A binder for this site on a DUF2590 family protein from Desulfobacterales faces a mixed chemical problem: acidic side chains lie among nonpolar ones on a largely helical surface, and covering a charge costs it its water. The binder is a nanobody, numbered sequentially along its chain. Structures and outcomes alike are computed rather than measured, so every statement about binding is a prediction from a modeled interface.

Target sequence: MAMYLDLLIEDDDLVLDAGGNPVTITDRDVIAQDLVHMIREEGFLPPLVGNRNRGLVDRTKMMITLAVDNDVRIVPGSAAIDEVKPGEFYLRAETMDFGPIGFSLEV

Starting nanobody: QVQLVESGGGLVQAGGSLRLSCAASGITVSIYSMAWYRQDPGKQRALVARISLMGITKYDDSVKGRFTISRDNAKNTVHLQMNSLKPEDTAVYYCNAFFYGPNPEYWGQGTQVTVSS

Here is the predicted structure of the unmutated complex.
């Protein structure tokens, strides 16, 4: 079983703790960070967040879940998006090796 | 078995047009970031055009306004429409399928485009 330990990156820079040491992220957090980057880079968020077209929102949700399910680290068919409140979305999925993950879908 | 098969290359006069096609099997083009790259002899492959899962396109500055990437999900194909061709566009063109994380990246065999002056 591979262990994923990586450095936390924000705005193309390392994040440092109070002691000046690089912050690290765990296996599940690495997968979640990768998925967040994919979702932003592929342009999924504008059609999803703040959009009044329910048909487009529903199609965008489906496309995101299919893309997340395509990641080899994700159990196929496990991705789902919950609308917590109108316009507020949360993605959840099962990883193959590290249990469940989830994160908010934010612009 | 994943295959990307390019077609539509050939010899064309400067100012002419070509349409490259990439037929995919073993993957669904709608859930991959699809791209065209080109390669001069002895150089690394360089991005020409890319289309995101949501259809957002990016182009190398040298081809903007002349080349158009598109995706046909029904036929599981990706295309590169190349207009106003220049001798500098002469290269082997490769279809590419990319997905994030540790997923495999796929490449076609390449198709030769030759633009005569």
């Amino acid at each position: 079983m591979a262990m994923y330990l990586d450095l936390l990156i924000e705005d193309d820079d390392l994040v440092l703790d109070a002691g000046g040491n690089p912050v690290t992220i765990t296996d599940r957090d690495v997968i979640a960070q990768d998925l967040v980057h994919m979702i932003r880079e592929e342009g999924f968020l504008p059609p999803l967040v703040g959009n009044r077209n329910r048909g487009l929102v529903d199609r965008t949700k489906m496309m995101i879940t299919l893309a997340v399910d395509n990641d080899v680290r994700i159990v196929p068919g496990s991705a789902a998006i919950d609308e917590v409140k109108p316009g507020e979305f949360y993605l959840r999925a099962e990883t193959m090796d590290f249990g469940p993950i989830g994160f908010s879908l934010e612009v | 078995q994943v295959q990307l098969v390019e077609s539509g290359g050939g010899l064309v006069q400067a100012g002419g047009s070509l349409r490259l096609s990439c037929a995919a099997s073993g993957i669904t083009v709608s859930i991959y970031s699809m791209a065209w790259y080109r390669q001069d002899p002895g150089k690394q492959r360089a991005l020409v055009a890319r289309i995101s899962l949501m259809g957002i396109t990016k182009y190398d500055d040298s081809v903007k306004g002349r080349f158009t990437i598109s995706r046909d999900n029904a036929k599981n194909t990706v295309h590169l429409q190349m207009n106003s061709l220049k001798p500098e566009d002469t290269a082997v063109y490769y279809c590419n399928a990319f997905f994030y994380g540790p997923n495999p990246e796929y490449w076609g065999q390449g198709t030769q485009v030759t633009v005569s002056s």

## Step 1: position 52

Scoring the swap of serine 52 to phenylalanine gives a predicted verdict of detrimental. In CDR2, Ser52 hydrogen-bonds to the backbone of the target's Glu42. The ring keeps only the packing, and the binder's Tyr100 also loses its hydrogen bond to Glu42. These polar losses probably explain the decline, and the start remains the working design.

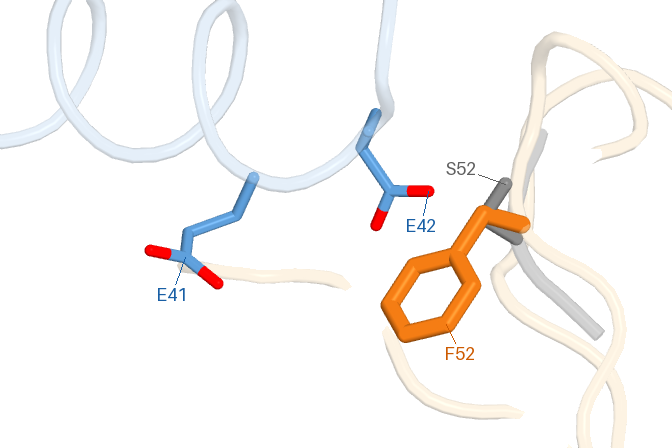
Serine 52 to phenylalanine near Glu41 and Glu42, with the old side chain gray, the new one orange and target residues blue. The close-ups each come from a single predicted structure, whose polar contacts are dashed; the discussion ignores those that don't recur across predictions.

## Step 2: positions 100 and 103

It would seem that tyrosine 100 to leucine with asparagine 103 to aspartate leaves predicted affinity far lower. In CDR3, Tyr100 lies against the target's Met38, Glu41 and Glu42, while Asn103 hydrogen-bonds to the backbone of its Asn70 and Val72. Aspartate lacks the amide's donor group, but no reliable pose emerges to separate the effects. Both swaps are dropped.

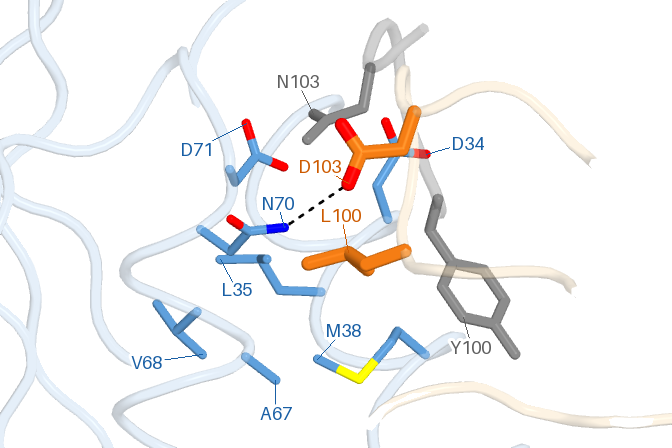
Tyrosine 100 to leucine and asparagine 103 to aspartate, with target Asp34, Met38, Asn70 and Asp71.

## Step 3: positions 52 and 102

Modeled here are serine 52 to arginine and proline 102 to tyrosine, which appear to enhance binding. Arg52 gives up serine's hydrogen bond but still rests on the target's Glu42, bringing positive charge to an acidic patch. In CDR3, Tyr102 trades the target's Val72 for Tyr4 and retains Arg73. Neither swap can be credited alone, and both enter the working design.

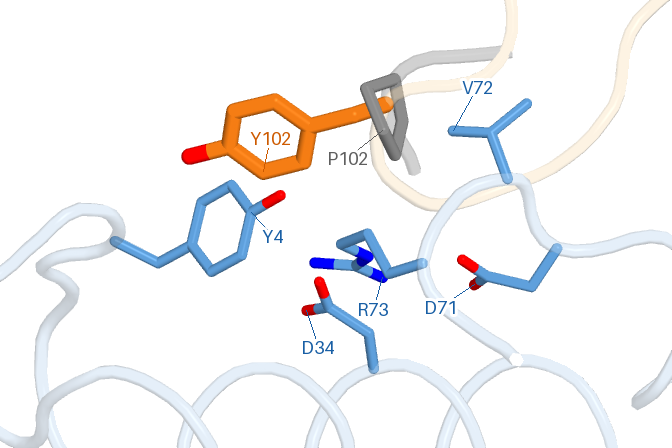
Proline 102 to tyrosine, with target Tyr4, Val72 and Arg73.

## Step 4: positions 53 and 102

Leucine 53 to phenylalanine with tyrosine 102 to phenylalanine scores as strongly detrimental to predicted binding. Leu53 in CDR2 sits against the target's Glu42 and Phe44, where a ring may be too bulky, while position 102 loses a hydroxyl. The model cannot place this variant with confidence, and it is discarded.

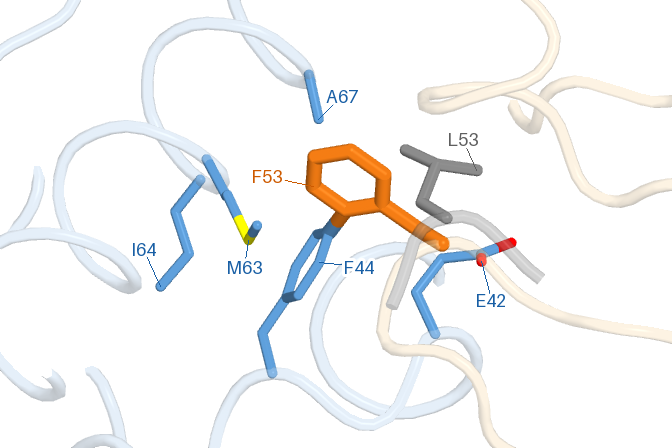
Leucine 53 to phenylalanine, with target Glu42, Phe44 and Met63.

## Step 5: positions 32 and 33

Tyrosine 32 to phenylalanine with serine 33 to tyrosine would seem to leave computed affinity much lower. In CDR1, Tyr32 leans on the target's Asn70, and Ser33 only grazes its Glu42. Crowding at position 33 is plausible but uncertain, as no dependable pose results. Neither swap is kept.

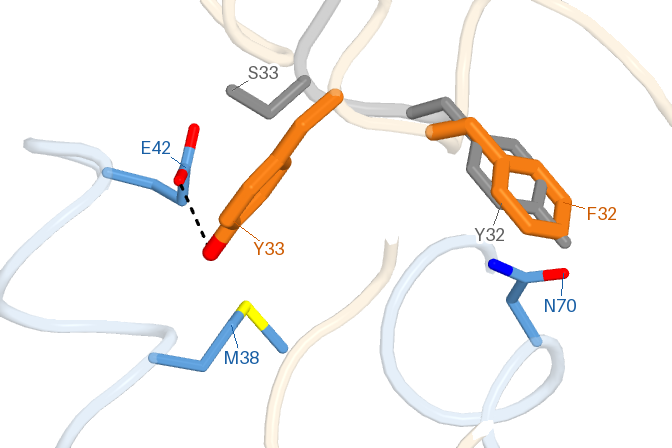
Tyrosine 32 to phenylalanine and serine 33 to tyrosine, with target Met38, Glu42 and Asn70.

## Step 6: positions 52 and 103

With arginine 52 to tyrosine and asparagine 103 to histidine, modeled binding appears severely impaired. Rings replace both the charge beside the target's Glu42 and the amide that bonds to its Asn70 and Val72. Either could be responsible for the unsettled pose, and the working design stands.

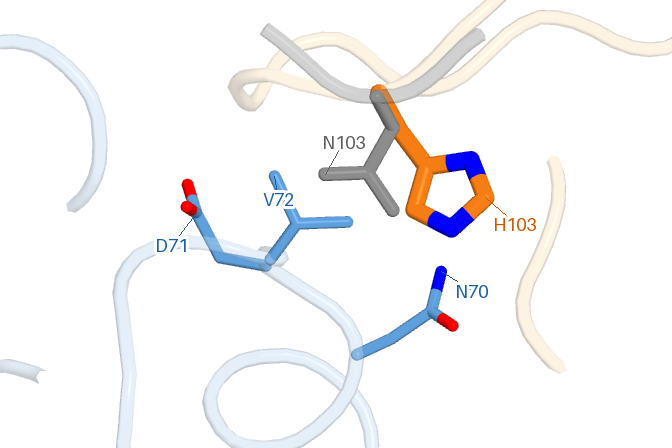
Asparagine 103 to histidine, with target Asn70, Asp71 and Val72.

## Step 7: positions 99 and 102

For phenylalanine 99 to valine with tyrosine 102 to proline, the predicted verdict is inconsequential. Phe99 in CDR3 spans the target's Met38, Ala67, Asn70 and Asp71, whereas valine reaches only Met38. Pro102 leaves the target's Tyr4 but picks up Asp71 and Val72, perhaps compensating. The pair is not adopted.

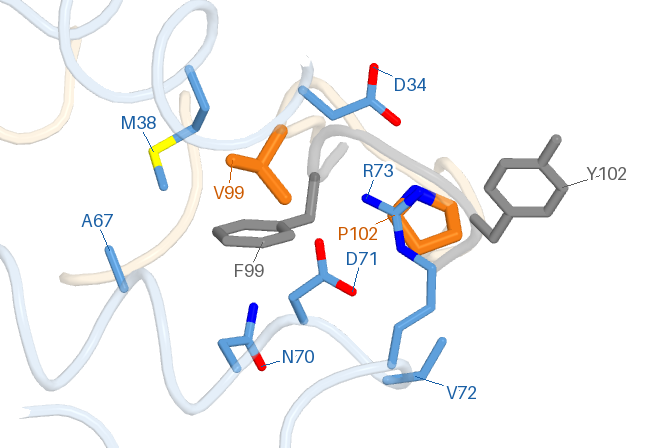
Phenylalanine 99 to valine and tyrosine 102 to proline, with target Met38, Ala67, Asp71 and Val72.

## Step 8: position 53

It would seem that leucine 53 to isoleucine leaves predicted affinity higher. Its contacts with the target's Glu42 and Phe44 are unchanged, but the binder's Met54 gains a backbone-to-backbone hydrogen bond with Glu42. The binder's Tyr32 also replaces Ile31 as a hydrogen-bond partner of the target's Asn70. The branched side chain may seat the loop better, and Ile53 is carried forward.

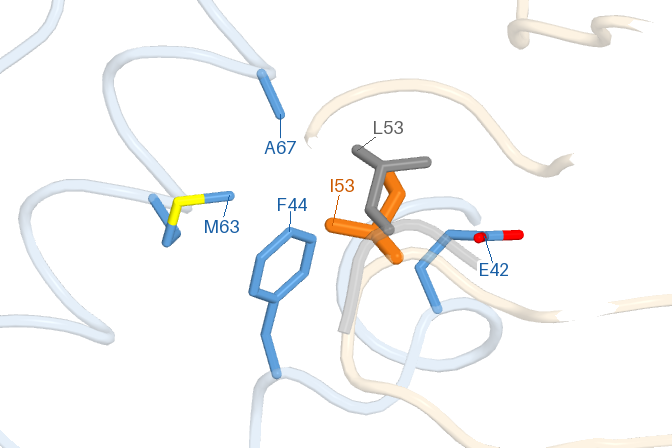
Leucine 53 to isoleucine, with target Glu42, Phe44 and Met63.

## Step 9: position 101

The swap modeled here is glycine 101 to histidine, and it appears to impair binding sharply. Glycine scarcely meets the target, while histidine hydrogen-bonds to its Asp34. Other contacts come and go, without clearly explaining the decline. CDR3 may need glycine's backbone freedom, and Gly101 stays.

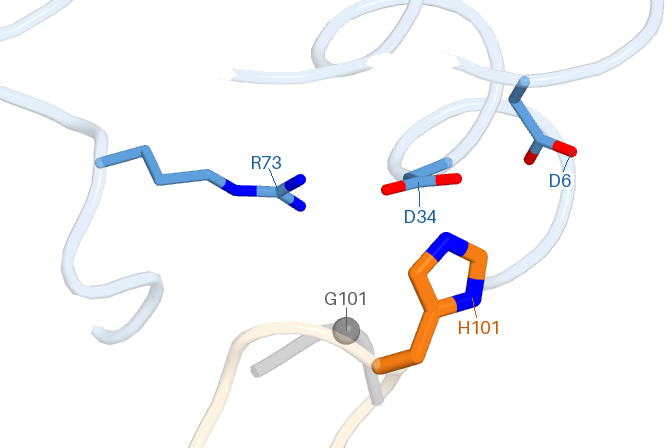
Glycine 101 to histidine, with target Asp6, Asp34 and Arg73.

## Step 10: positions 31 and 102

Isoleucine 31 to valine with tyrosine 102 to arginine scores as beneficial to predicted binding. In CDR1, Val31 keeps the target's Leu66 and Asn70, adds Ala67, and hydrogen-bonds to Asn70 through its backbone. Where tyrosine only packs on the target's Arg73, Arg102 also forms salt bridges with Asp6 and Asp34, despite the like charge nearby. The binder's Tyr100 exchanges the target's Glu41 and Glu42 for Asp34. Either swap may contribute, and both join the working design.

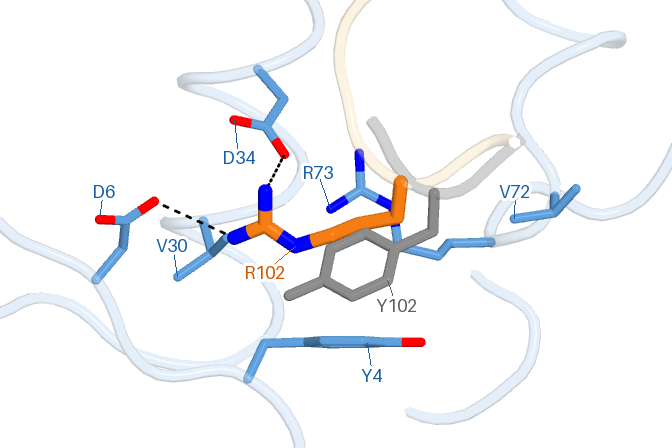
Tyrosine 102 to arginine, with target Asp6, Asp34 and Arg73.

## Step 11: positions 52 and 103

Arginine 52 to alanine with asparagine 103 to serine would seem to leave predicted affinity far lower. Alanine forfeits a salt bridge to the target's Glu42 and a hydrogen bond to the Glu41 backbone. Serine bonds to the target's Asn70 but loses Val72, and the pose shifts. Both anchors are shortened at once, so the cause is unresolved and the pair is dropped.

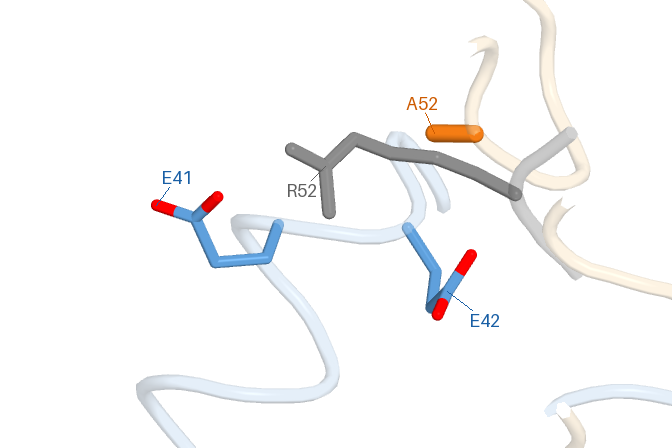
Arginine 52 to alanine, with target Glu41 and Glu42.

## Step 12: positions 32 and 99

When tyrosine 32 to serine and phenylalanine 99 to tyrosine are modeled together, binding appears greatly impaired. Ser32 hardly reaches the target's Asn70, and Tyr99 retains only that residue from phenylalanine's broad footprint. The binder's Arg102 also loses its salt bridge to the target's Asp34. Thinner packing is a likely cause, and neither swap is retained.

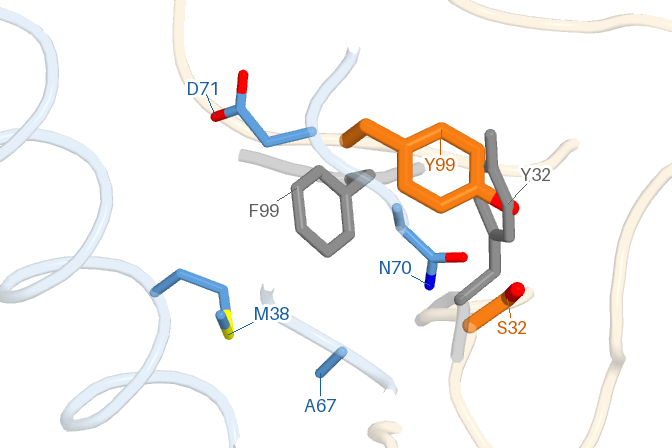
Tyrosine 32 to serine and phenylalanine 99 to tyrosine, with target Met38, Ala67, Asn70 and Asp71.

## Step 13: position 103

The predicted verdict on asparagine 103 to alanine is strongly detrimental. Alanine makes no lasting contact, so the hydrogen bonds to the backbone of the target's Asn70 and Val72 vanish. This lone swap points to the amide as an anchor, consistent with the earlier paired swaps here. Asn103 stays.

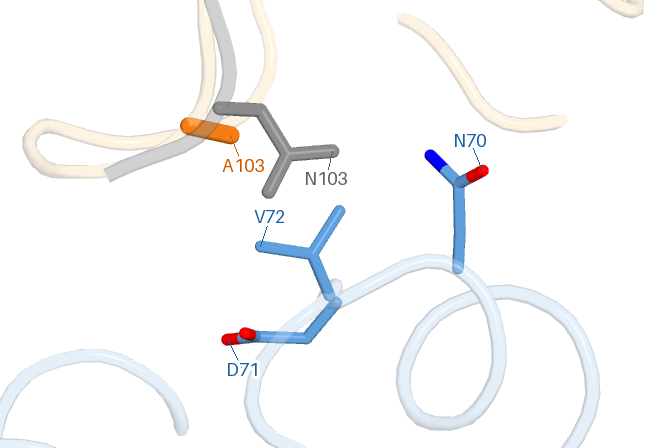
Asparagine 103 to alanine, with target Asn70, Asp71 and Val72.

## Step 14: position 53

It would seem that isoleucine 53 to threonine leaves computed affinity lower. Threonine keeps isoleucine's contacts and adds hydrogen bonds to the target's Glu42. These apparently fail to repay the loss of nonpolar surface beside its Phe44, and Ile53 remains.

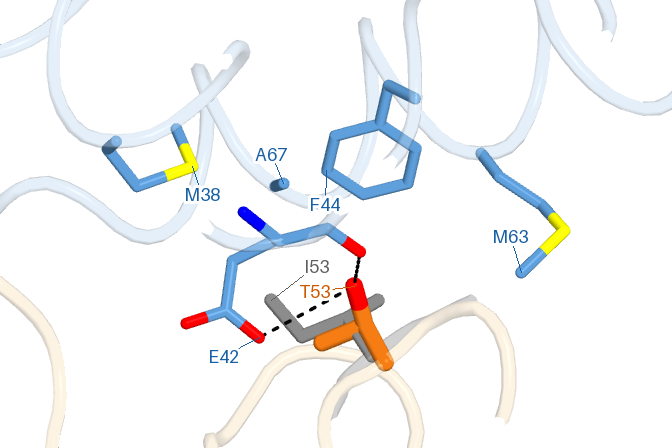
Isoleucine 53 to threonine, with target Glu42, Phe44 and Met63.

## Step 15: position 99

What is modeled here is phenylalanine 99 to aspartate, which appears to impair binding drastically. No credible pose is found. The swap probably forces a negative charge against the target's nonpolar Met38 and Ala67 and its acidic Asp71. It is discarded.

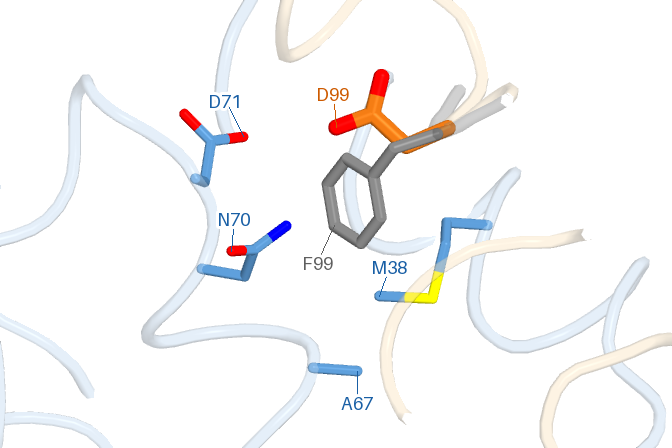
Phenylalanine 99 to aspartate, with target Met38, Ala67 and Asp71.

## Step 16: positions 52 and 102

Arginine 52 to serine with arginine 102 to proline scores as inconsequential for predicted binding. The arginines' salt bridges disappear, but Ser52 and Tyr100 regain hydrogen bonds to the target's Glu42, and Pro102 rests on its Arg73. These contacts may offset the loss. The working design is unchanged.

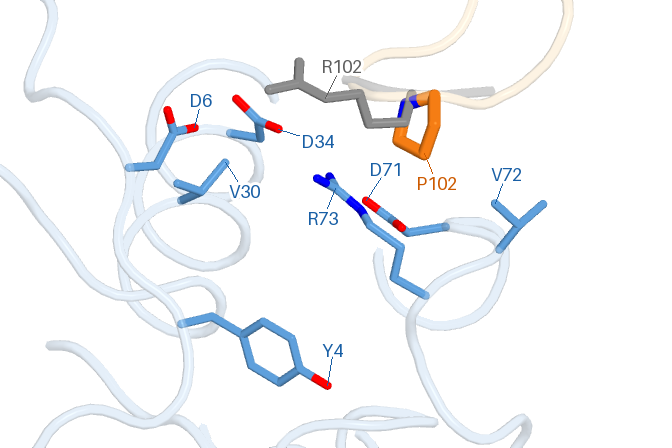
Arginine 102 to proline, with target Asp6, Asp34 and Arg73.

## What the target wants

The best design is that of step 10, with a confidently modeled interface and predicted binding far better than the start. It carries isoleucine 31 to valine, serine 52 to arginine, leucine 53 to isoleucine and proline 102 to arginine.

Final nanobody: QVQLVESGGGLVQAGGSLRLSCAASGITVSVYSMAWYRQDPGKQRALVARIRIMGITKYDDSVKGRFTISRDNAKNTVHLQMNSLKPEDTAVYYCNAFFYGRNPEYWGQGTQVTVSS

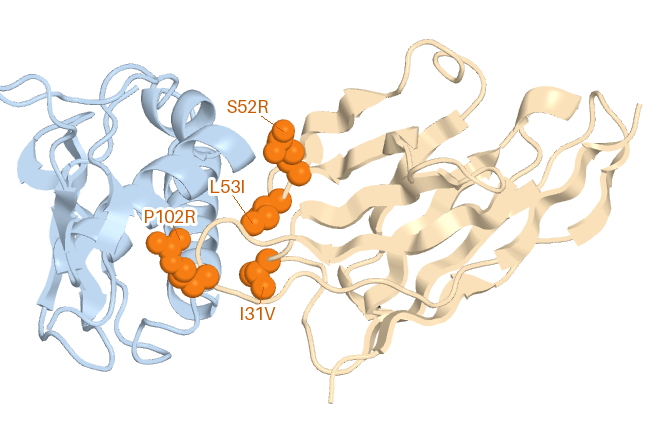
The final complex, with the target pale blue, the binder pale orange and side chains that differ from the start as orange spheres.

The predictions favor a CDR2 that holds the target's Glu42 through the backbone of Ile53 and Met54, with nonpolar side chains against its Phe44. In CDR3, they favor an Asn103 amide for the target's backbone at Asn70 and Val72, glycine at 101, and a nonpolar residue at 99 against its Met38. The binder's Val31, Tyr32 and Tyr100 complete the packing, though none is tested alone. Arginines at 52 and 102 complement the target's acids, but serine and proline together do about as well.

The predictions disfavor phenylalanine at 52, threonine at 53, aspartate at 99, histidine at 101 and alanine at 103. Added hydrogen bonds alone do not ensure better predicted binding at this site.